# Side-chain swaps in a nanobody modelled against a Nudix hydrolase domain

The target is a Nudix hydrolase domain-containing protein from Flavobacteriia, possibly one domain of it: MKKIYRQAVMAVILNPDKKFLIGYSPRDKSYKFPQGGLEKGEDTISCIKRELKEELDYHLEERDILNVYQEKIAYPFPPDVHPVFIGQQLKIVKIRYNPKSNIIPQDDEFSVLHWISPEEMNQYNFEYREKAYHRALEICELI

The starting nanobody is: QVQLVESGGGLVQPGRSLRLSCAASGYDIDFFSLAWYRQAPGKQRELVASIIISGSTKYADSVKGRFTISRDNGKNTVYLQMNSLKPEDTAVYYCNVGRKTYWGQGTQVTVSS

A model of the two together, with the target as the first chain:
Amino acid sequence: MKKIYRQAVMAVILNPDKKFLIGYSPRDKSYKFPQGGLEKGEDTISCIKRELKEELDYHLEERDILNVYQEKIAYPFPPDVHPVFIGQQLKIVKIRYNPKSNIIPQDDEFSVLHWISPEEMNQYNFEYREKAYHRALEICELI
Amino acid sequence: QVQLVESGGGLVQPGRSLRLSCAASGYDIDFFSLAWYRQAPGKQRELVASIIISGSTKYADSVKGRFTISRDNGKNTVYLQMNSLKPEDTAVYYCNVGRKTYWGQGTQVTVSS
């Protein structure tokens, strides 16, 4: 039987202090970057626009996309996280924060948001995503 | 369009100093890592110095203590201060933004008596 990784996109949103956005997921009982799976026929930019709107009520303008990286990160799912996928592969989009947009956590995805620096990563519990997220920071040139 | 223009190269005697500049346009370097690479004739292009967004720097062993990379985000410019130059520093020096994403055309540095 083929092992299937969910194809997804994640956002590394940077404010003027070069801190990035994370949120606490009550469902996962851990922190994560804004992220979501590709839908049928969706490209990376359409996906991340949709996910940021759904998760944060954030309106991403293409002029604020700093880079879409070719290298993906990946992490396996623990048992019982997903009925079909054994893990997730994520394309990474680096984004300049637009303070004119809303940034409002949605209760079913995030309960609280934080702007953090790479040095602050160890203050937050990322669970099974943590090693992959450190790789994402390297790819985004933050470490 | 993104343009990177290196300047400051030239012919100098051993032991002297040069300061290379790389001015960026169409591009906000504040959100990217910056680097200097060099390539001597018949050699592979090698990393000389890099500086990431947070300001942390890395240097090739052959230049540690002699070269300093810096950035001025207000002028959208990256610098390489090269002190105590040696003949083995002779190369074309290239500015790089975004970890090999954008390259300048290079500036020649020749260290010879």

The target site combines strand residues (Leu14, Asn15, Lys18, Leu66, Asn67, Lys94, Arg96), helix residues (Pro118, Glu119, Glu138, Cys140) and the C-terminal tail (Glu141, Leu142, Ile143). Numbering is sequential along each chain and follows no antibody scheme.

All structures and outcomes here come from comparing computed models, and none is measured. Each round alters the baseline, the best design so far. Swapped residues always belong to the nanobody, and their contact partners to the target.

## Round 1: Ser33Thr and Arg99Lys

Ser33 in CDR1 gains a methyl group, and Arg99 in CDR3 becomes lysine. The starting nanobody cannot be placed reliably on the target, so neither has known partners. Predicted affinity decreases, and the baseline stays. The variant's position is also uncertain, leaving no contacts to explain the difference.

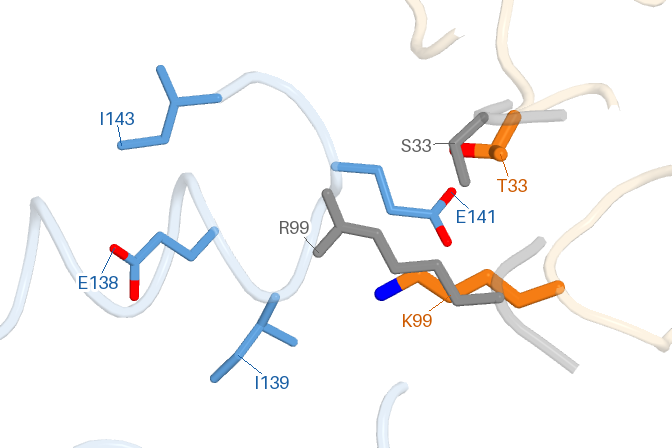
Ser33Thr and Arg99Lys, with old side chains in gray, new ones in orange and target residues Glu138, Ile139, Glu141 and Ile143 in blue. In every panel, a dashed line is a polar contact in that particular model; the text follows the consensus of the predictions, so the two can differ.

## Round 2: Ser33Ala and Ser54Thr

Ser33 loses its hydroxyl, while Ser54 in CDR2 gains a methyl; neither serine has defined contacts. Computed binding goes up, and both swaps enter the baseline.

The nanobody now has a definite position. Ala33 rests against target Glu141 and hydrogen-bonds to it through its own backbone. Thr54 touches Pro118 and Leu142 and hydrogen-bonds to the Leu142 backbone. Threonine plausibly suits this spot by offering both a hydroxyl and nonpolar surface, though either swap could drive the gain.

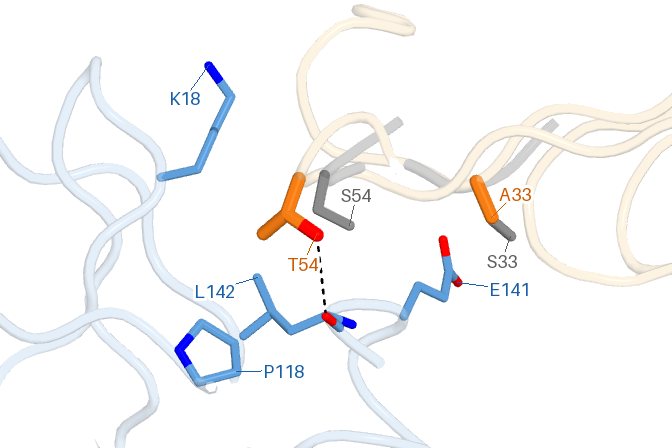
Ser33Ala and Ser54Thr with target Lys18, Pro118, Glu141 and Leu142.

## Round 3: Phe32Tyr, Gly98Leu and Arg99Lys

In CDR1, Phe32 lies against target Leu66. In CDR3, Gly98 grazes Glu141, while Arg99 leans on Glu141 and hydrogen-bonds to the backbones of Glu138 and Ile143. With tyrosine, leucine and lysine in their places, predicted affinity decreases and the binding mode becomes uncertain. Lysine keeps the charge but may not bridge two backbone sites as arginine's broad guanidinium can. The other swaps may also contribute.

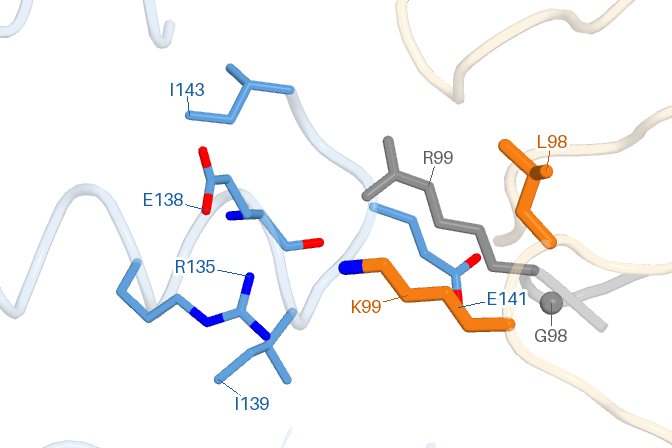
Gly98Leu and Arg99Lys laid onto the baseline pose, near target Glu138, Glu141 and Ile143.

## Round 4: Phe32Tyr and Ala33Tyr

Tyrosines replace Phe32, beside target Leu66, and Ala33, beside Glu141. Computed binding goes down sharply, and no dependable complex emerges. Because the backbone at position 33 bonds to Glu141, a large ring there may lack room, although its effect is not isolated.

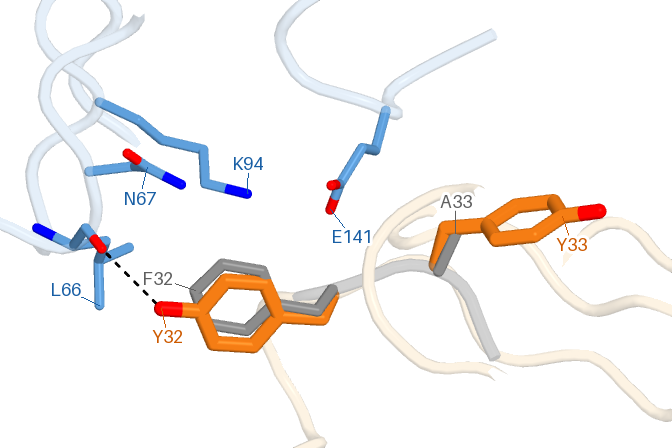
Phe32Tyr and Ala33Tyr with target Leu66, Asn67, Lys94 and Glu141.

## Round 5: Phe32Trp and Ala33Val

The same two residues, facing target Leu66 and Glu141, become a double ring and a branched side chain. The result is a large decrease in predicted affinity, again without a settled orientation. Both replacements are nonpolar, so size or shape is a likelier problem than polarity.

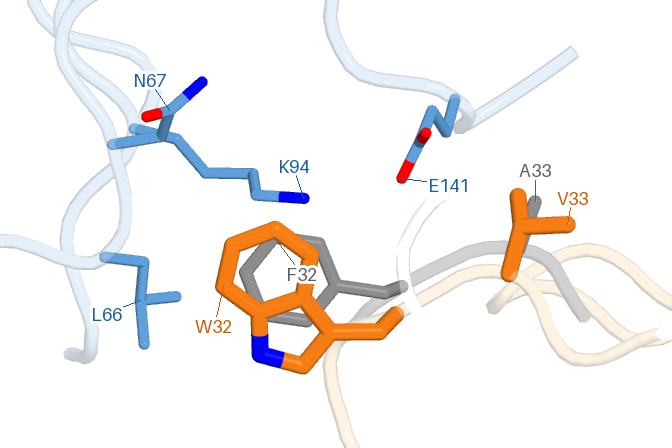
Phe32Trp and Ala33Val beside target Leu66, Lys94 and Glu141.

## Round 6: Phe31Arg and Gly98Asp

Phe31 in CDR1 nestles among target Leu14, Lys18, Leu66 and Arg96, and its backbone hydrogen-bonds to Lys94. It becomes arginine, while Gly98, at the edge of Glu141, becomes aspartate. Computed binding goes down steeply, and the nanobody loses its defined position. Each swap puts a charge near a like charge on the target, so repulsion may compound the loss of the ring.

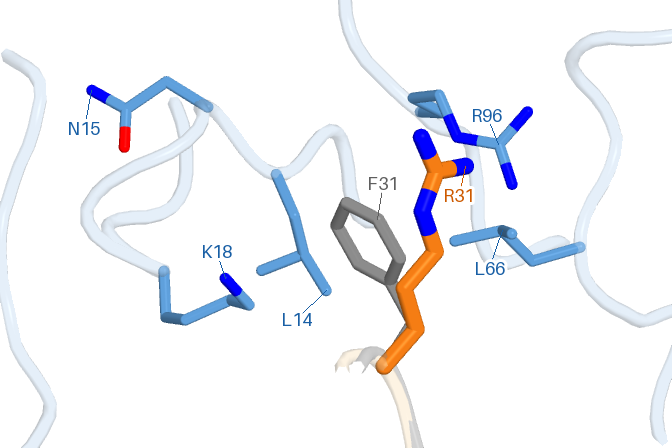
Phe31Arg laid onto the baseline pose, among target Leu14, Lys18, Leu66 and Arg96.

## Round 7: Asp30Glu and Ile52Thr

Asp30 in CDR1, which forms a salt bridge with target Lys18, is lengthened. Ile52 in CDR2, which touches Ile143, becomes smaller and more polar. Predicted affinity increases, and this pair is carried forward.

Glu30 keeps the salt bridge, Thr52 meets both Leu142 and Ile143, and the nanobody's unchanged Ile53 now reaches Lys94. CDR2 may sit more closely against the tail, though the longer acid could help too.

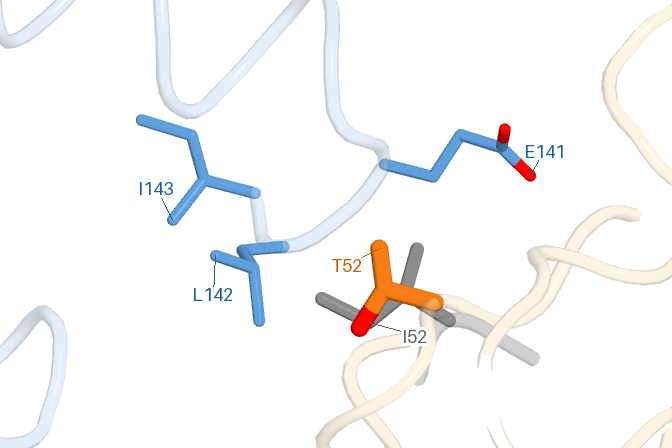
Ile52Thr beside target Glu141, Leu142 and Ile143.

## Round 8: Phe32Tyr and Arg99His

Phe32, now touching target Leu66 and Lys94, gains a hydroxyl. Histidine replaces Arg99, the link to the Glu138 and Ile143 backbones. Computed binding goes down.

Tyr32 stays against Leu66 and adds a hydrogen bond to its backbone, but loses Lys94. His99 still touches Glu141 but makes neither backbone bond, probably because it is too short. The new bond apparently does not repay these losses.

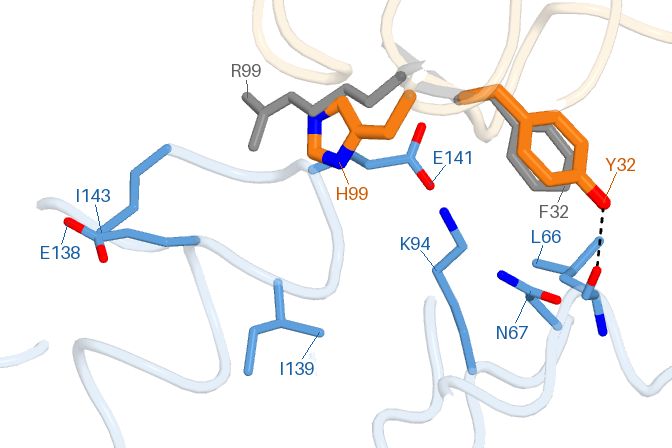
Phe32Tyr and Arg99His with target Leu66, Lys94, Glu138, Glu141 and Ile143.

## Round 9: Phe31Thr and Arg99Gly

Threonine replaces Phe31 in the patch around target Leu14 and Leu66, and glycine replaces Arg99 at the tail. Predicted affinity decreases greatly, with no trustworthy placement. Stripping two well-connected side chains at once probably leaves too little to orient the nanobody.

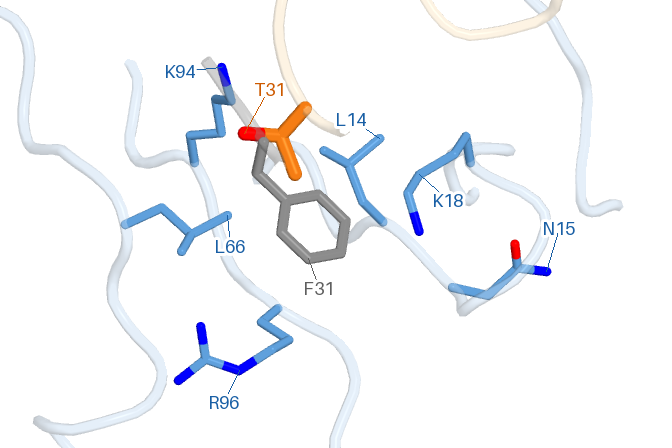
Phe31Thr among target Leu14, Lys18, Leu66, Lys94 and Arg96.

## Round 10: Asp28Arg, Ala33Gly and Thr52Asp

Asp28 in CDR1, which brushes target Arg96, reverses its charge. Ala33 loses its methyl beside Glu141, and Thr52 turns acidic beside Leu142 and Ile143. A steep drop in computed binding follows, and the complex is unresolved. Arg28 could repel Arg96, glycine could loosen the loop, and Asp52 seems ill suited to nonpolar neighbors; these causes cannot be separated.

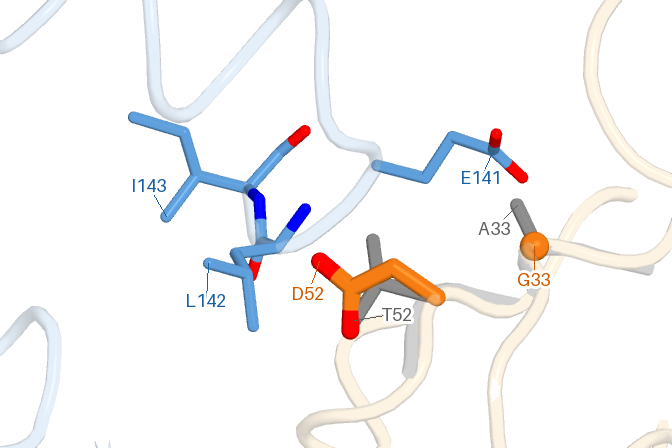
Ala33Gly and Thr52Asp laid onto the baseline pose, beside target Glu141, Leu142 and Ile143.

## Round 11: Glu30Asp, Phe32Ser and Thr54Ala

Three side chains shrink: Glu30, paired with target Lys18; Phe32, against Leu66 and Lys94; and Thr54, which touches Pro118 and bonds to the Leu142 backbone. Predicted affinity decreases markedly, and no clear arrangement remains. Aspartate formed the salt bridge in an earlier baseline, so suspicion falls more on the lost ring and the trimmed position 54.

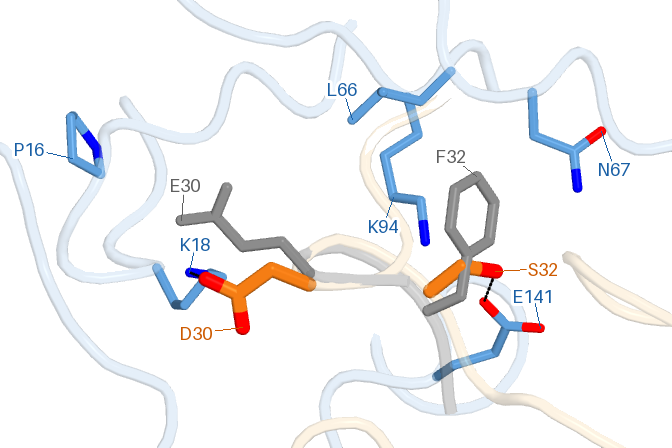
Glu30Asp and Phe32Ser with target Lys18, Leu66, Lys94 and Glu141.

## Round 12: Ile53Val and Thr54Ile

Ile53 in CDR2 touches target Lys18, Lys94, Glu141 and Leu142, and shares a backbone-to-backbone hydrogen bond with Glu141. It shortens to valine, while Thr54, beside Pro118 and bonded to Leu142, becomes isoleucine. Computed binding goes up, making this the baseline.

Val53 retains everything except the Lys94 contact. Ile54 gives up the hydrogen bond but covers both Pro118 and Leu142. Nonpolar contact may compensate, or valine may simply fit better.

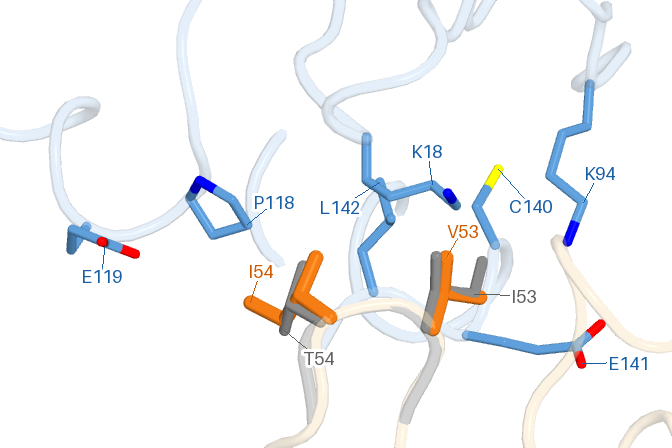
Ile53Val and Thr54Ile with target Lys18, Lys94, Pro118, Glu141 and Leu142.

## Round 13: Phe31Leu and Gly98Tyr

Phe31, amid target Leu14, Lys18, Leu66 and Arg96, becomes leucine, and Gly98, skimming Glu141, becomes tyrosine. Predicted affinity decreases substantially, and the model cannot place the variant with confidence. Leucine preserves the nonpolar character, so crowding at position 98 is a plausible cause, though the missing ring at 31 may matter too.

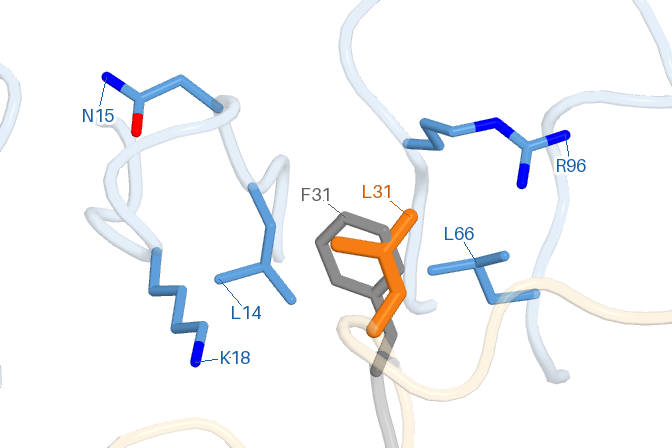
Phe31Leu among target Leu14, Asn15, Lys18, Leu66 and Arg96.

## Round 14: Asp28Val and Phe32Leu

Valine replaces Asp28, in marginal contact with target Arg96. Leucine replaces Phe32, which now spans Leu66, Lys94 and Glu141. Computed binding goes down by a wide margin.

Val28 has no consistent partner, and Leu32 only grazes Glu141. Leucine seems unable to span the surface the flat ring covers, although losing a negative charge near Arg96 could add to the cost.

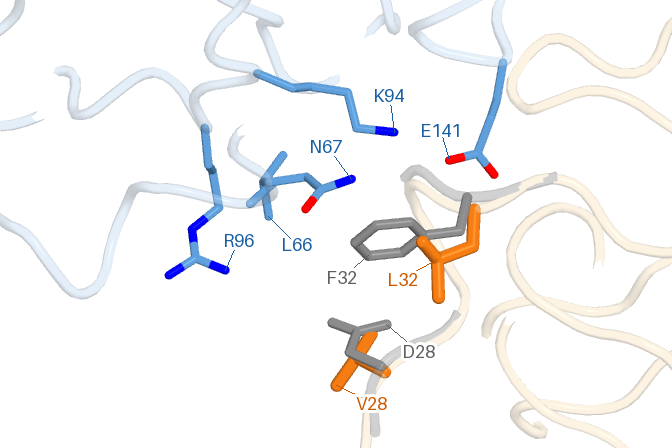
Asp28Val and Phe32Leu with target Leu66, Lys94, Arg96 and Glu141.

## Round 15: Phe32Leu and Arg99Lys

Leucine again replaces Phe32 against target Leu66, Lys94 and Glu141, this time with lysine replacing Arg99 and its bonds to Glu138 and Ile143. The decrease in predicted affinity is large, and the binding geometry is undefined. Both swaps look conservative, which suggests that hydrophobicity and charge alone are not enough at these positions.

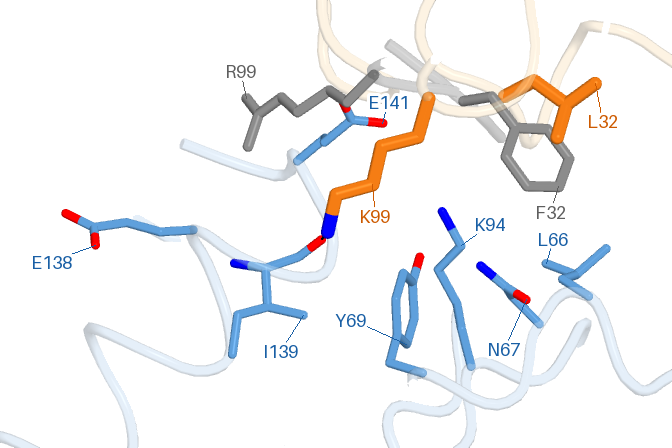
Phe32Leu and Arg99Lys with target Leu66, Lys94, Glu138 and Glu141.

## Round 16: Ile54Thr, Ser56Tyr and Thr101Arg

Ile54, against target Pro118 and Leu142, returns to threonine. Ser56 in CDR2 and Thr101 in CDR3, neither with a lasting partner, become tyrosine and arginine. Predicted affinity increases, and all three join the baseline.

Thr54 keeps both contacts and restores its bond to the Leu142 backbone, to which the nanobody's Thr52 now also bonds. Tyr56 lies against Glu119 and Ile143 and hydrogen-bonds to Glu119, while Arg101 hydrogen-bonds to Asn67. The longer side chains probably help by widening the interface, but no single swap can take the credit.

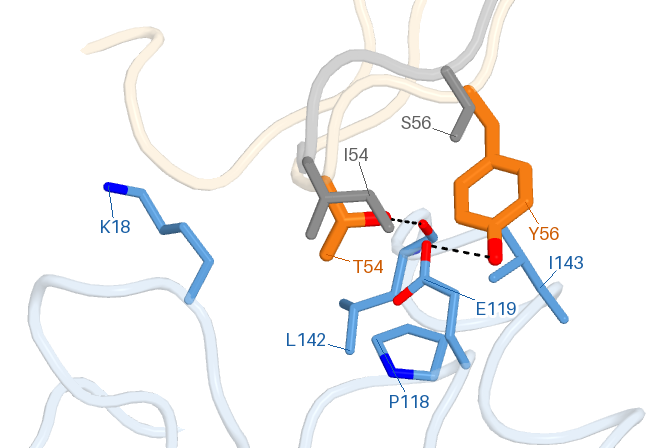
Ile54Thr and Ser56Tyr with target Pro118, Glu119, Leu142 and Ile143.

## Round 17: Phe31Leu and Arg99Gly

Leucine replaces Phe31 among target Leu14, Lys18, Leu66 and Arg96, and glycine replaces Arg99, which bonds to Glu138 and Ile143. Computed binding goes down sharply, so the baseline stands.

Leu31 keeps all of phenylalanine's partners, including the backbone bond to Lys94. Gly99 loses both hydrogen bonds and has only a faint contact with Glu141. New contacts from the nanobody's Thr52 to Glu141 and Arg101 to the Leu66 backbone do not compensate. The missing arginine is the likelier cause, though leucine may also fill its patch less well.

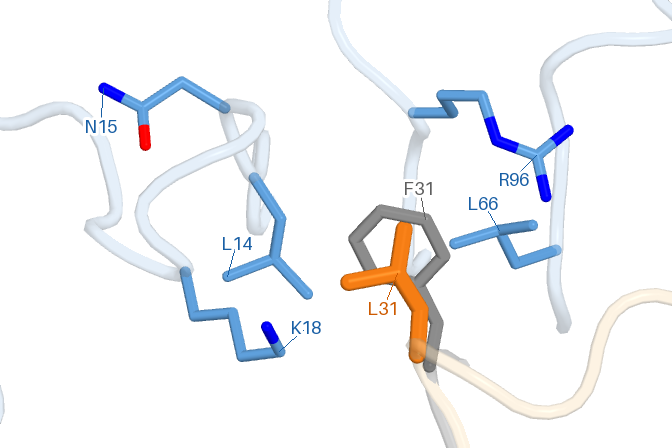
Phe31Leu with target Leu14, Lys18, Leu66 and Arg96.

## The resulting design

The best design is that of round 16: QVQLVESGGGLVQPGRSLRLSCAASGYDIEFFALAWYRQAPGKQRELVASITVTGYTKYADSVKGRFTISRDNGKNTVYLQMNSLKPEDTAVYYCNVGRKRYWGQGTQVTVSS

It carries Asp30Glu, Ser33Ala, Ile52Thr, Ile53Val, Ser54Thr, Ser56Tyr and Thr101Arg. Its predicted affinity is far higher than at the start, and its interface is modelled with confidence.

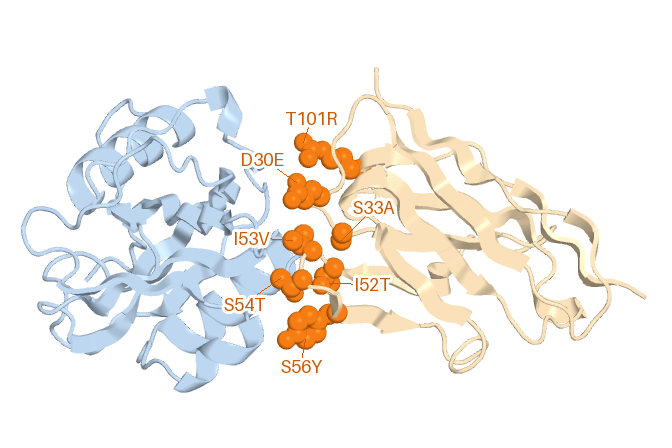
The whole final complex, with the target pale blue, the nanobody pale orange and side chains that differ from the start as orange spheres.

## What this target wants from a binder

The predictions favor gripping the target's tail with all three CDRs while CDR1 covers the neighboring strands. Since swaps were always combined, preferences at individual positions remain inferences.

In CDR1, the models favor an acid at 30 for target Lys18, phenylalanine at 31 for the Leu14 and Leu66 patch, phenylalanine at 32 across Leu66, Lys94 and Glu141, and alanine at 33, whose backbone bonds to Glu141.

In CDR2, they favor compact, branched residues at 52 to 54. Val53 pairs its backbone with target Glu141, and threonines on either side bond to the Leu142 backbone, although isoleucine is also accommodated at 54. Tyrosine at 56 extends the interface to Glu119.

In CDR3, they favor arginine at 99 to bridge the target's Glu138 and Ile143 backbones, and arginine at 101 to reach Asn67.

The changes to avoid are those that accompany lower computed binding: replacing Phe31, Phe32 or Arg99, even conservatively; enlarging Gly98; enlarging Ala33 or removing its methyl; removing the acid at 28; and placing an acid at 52.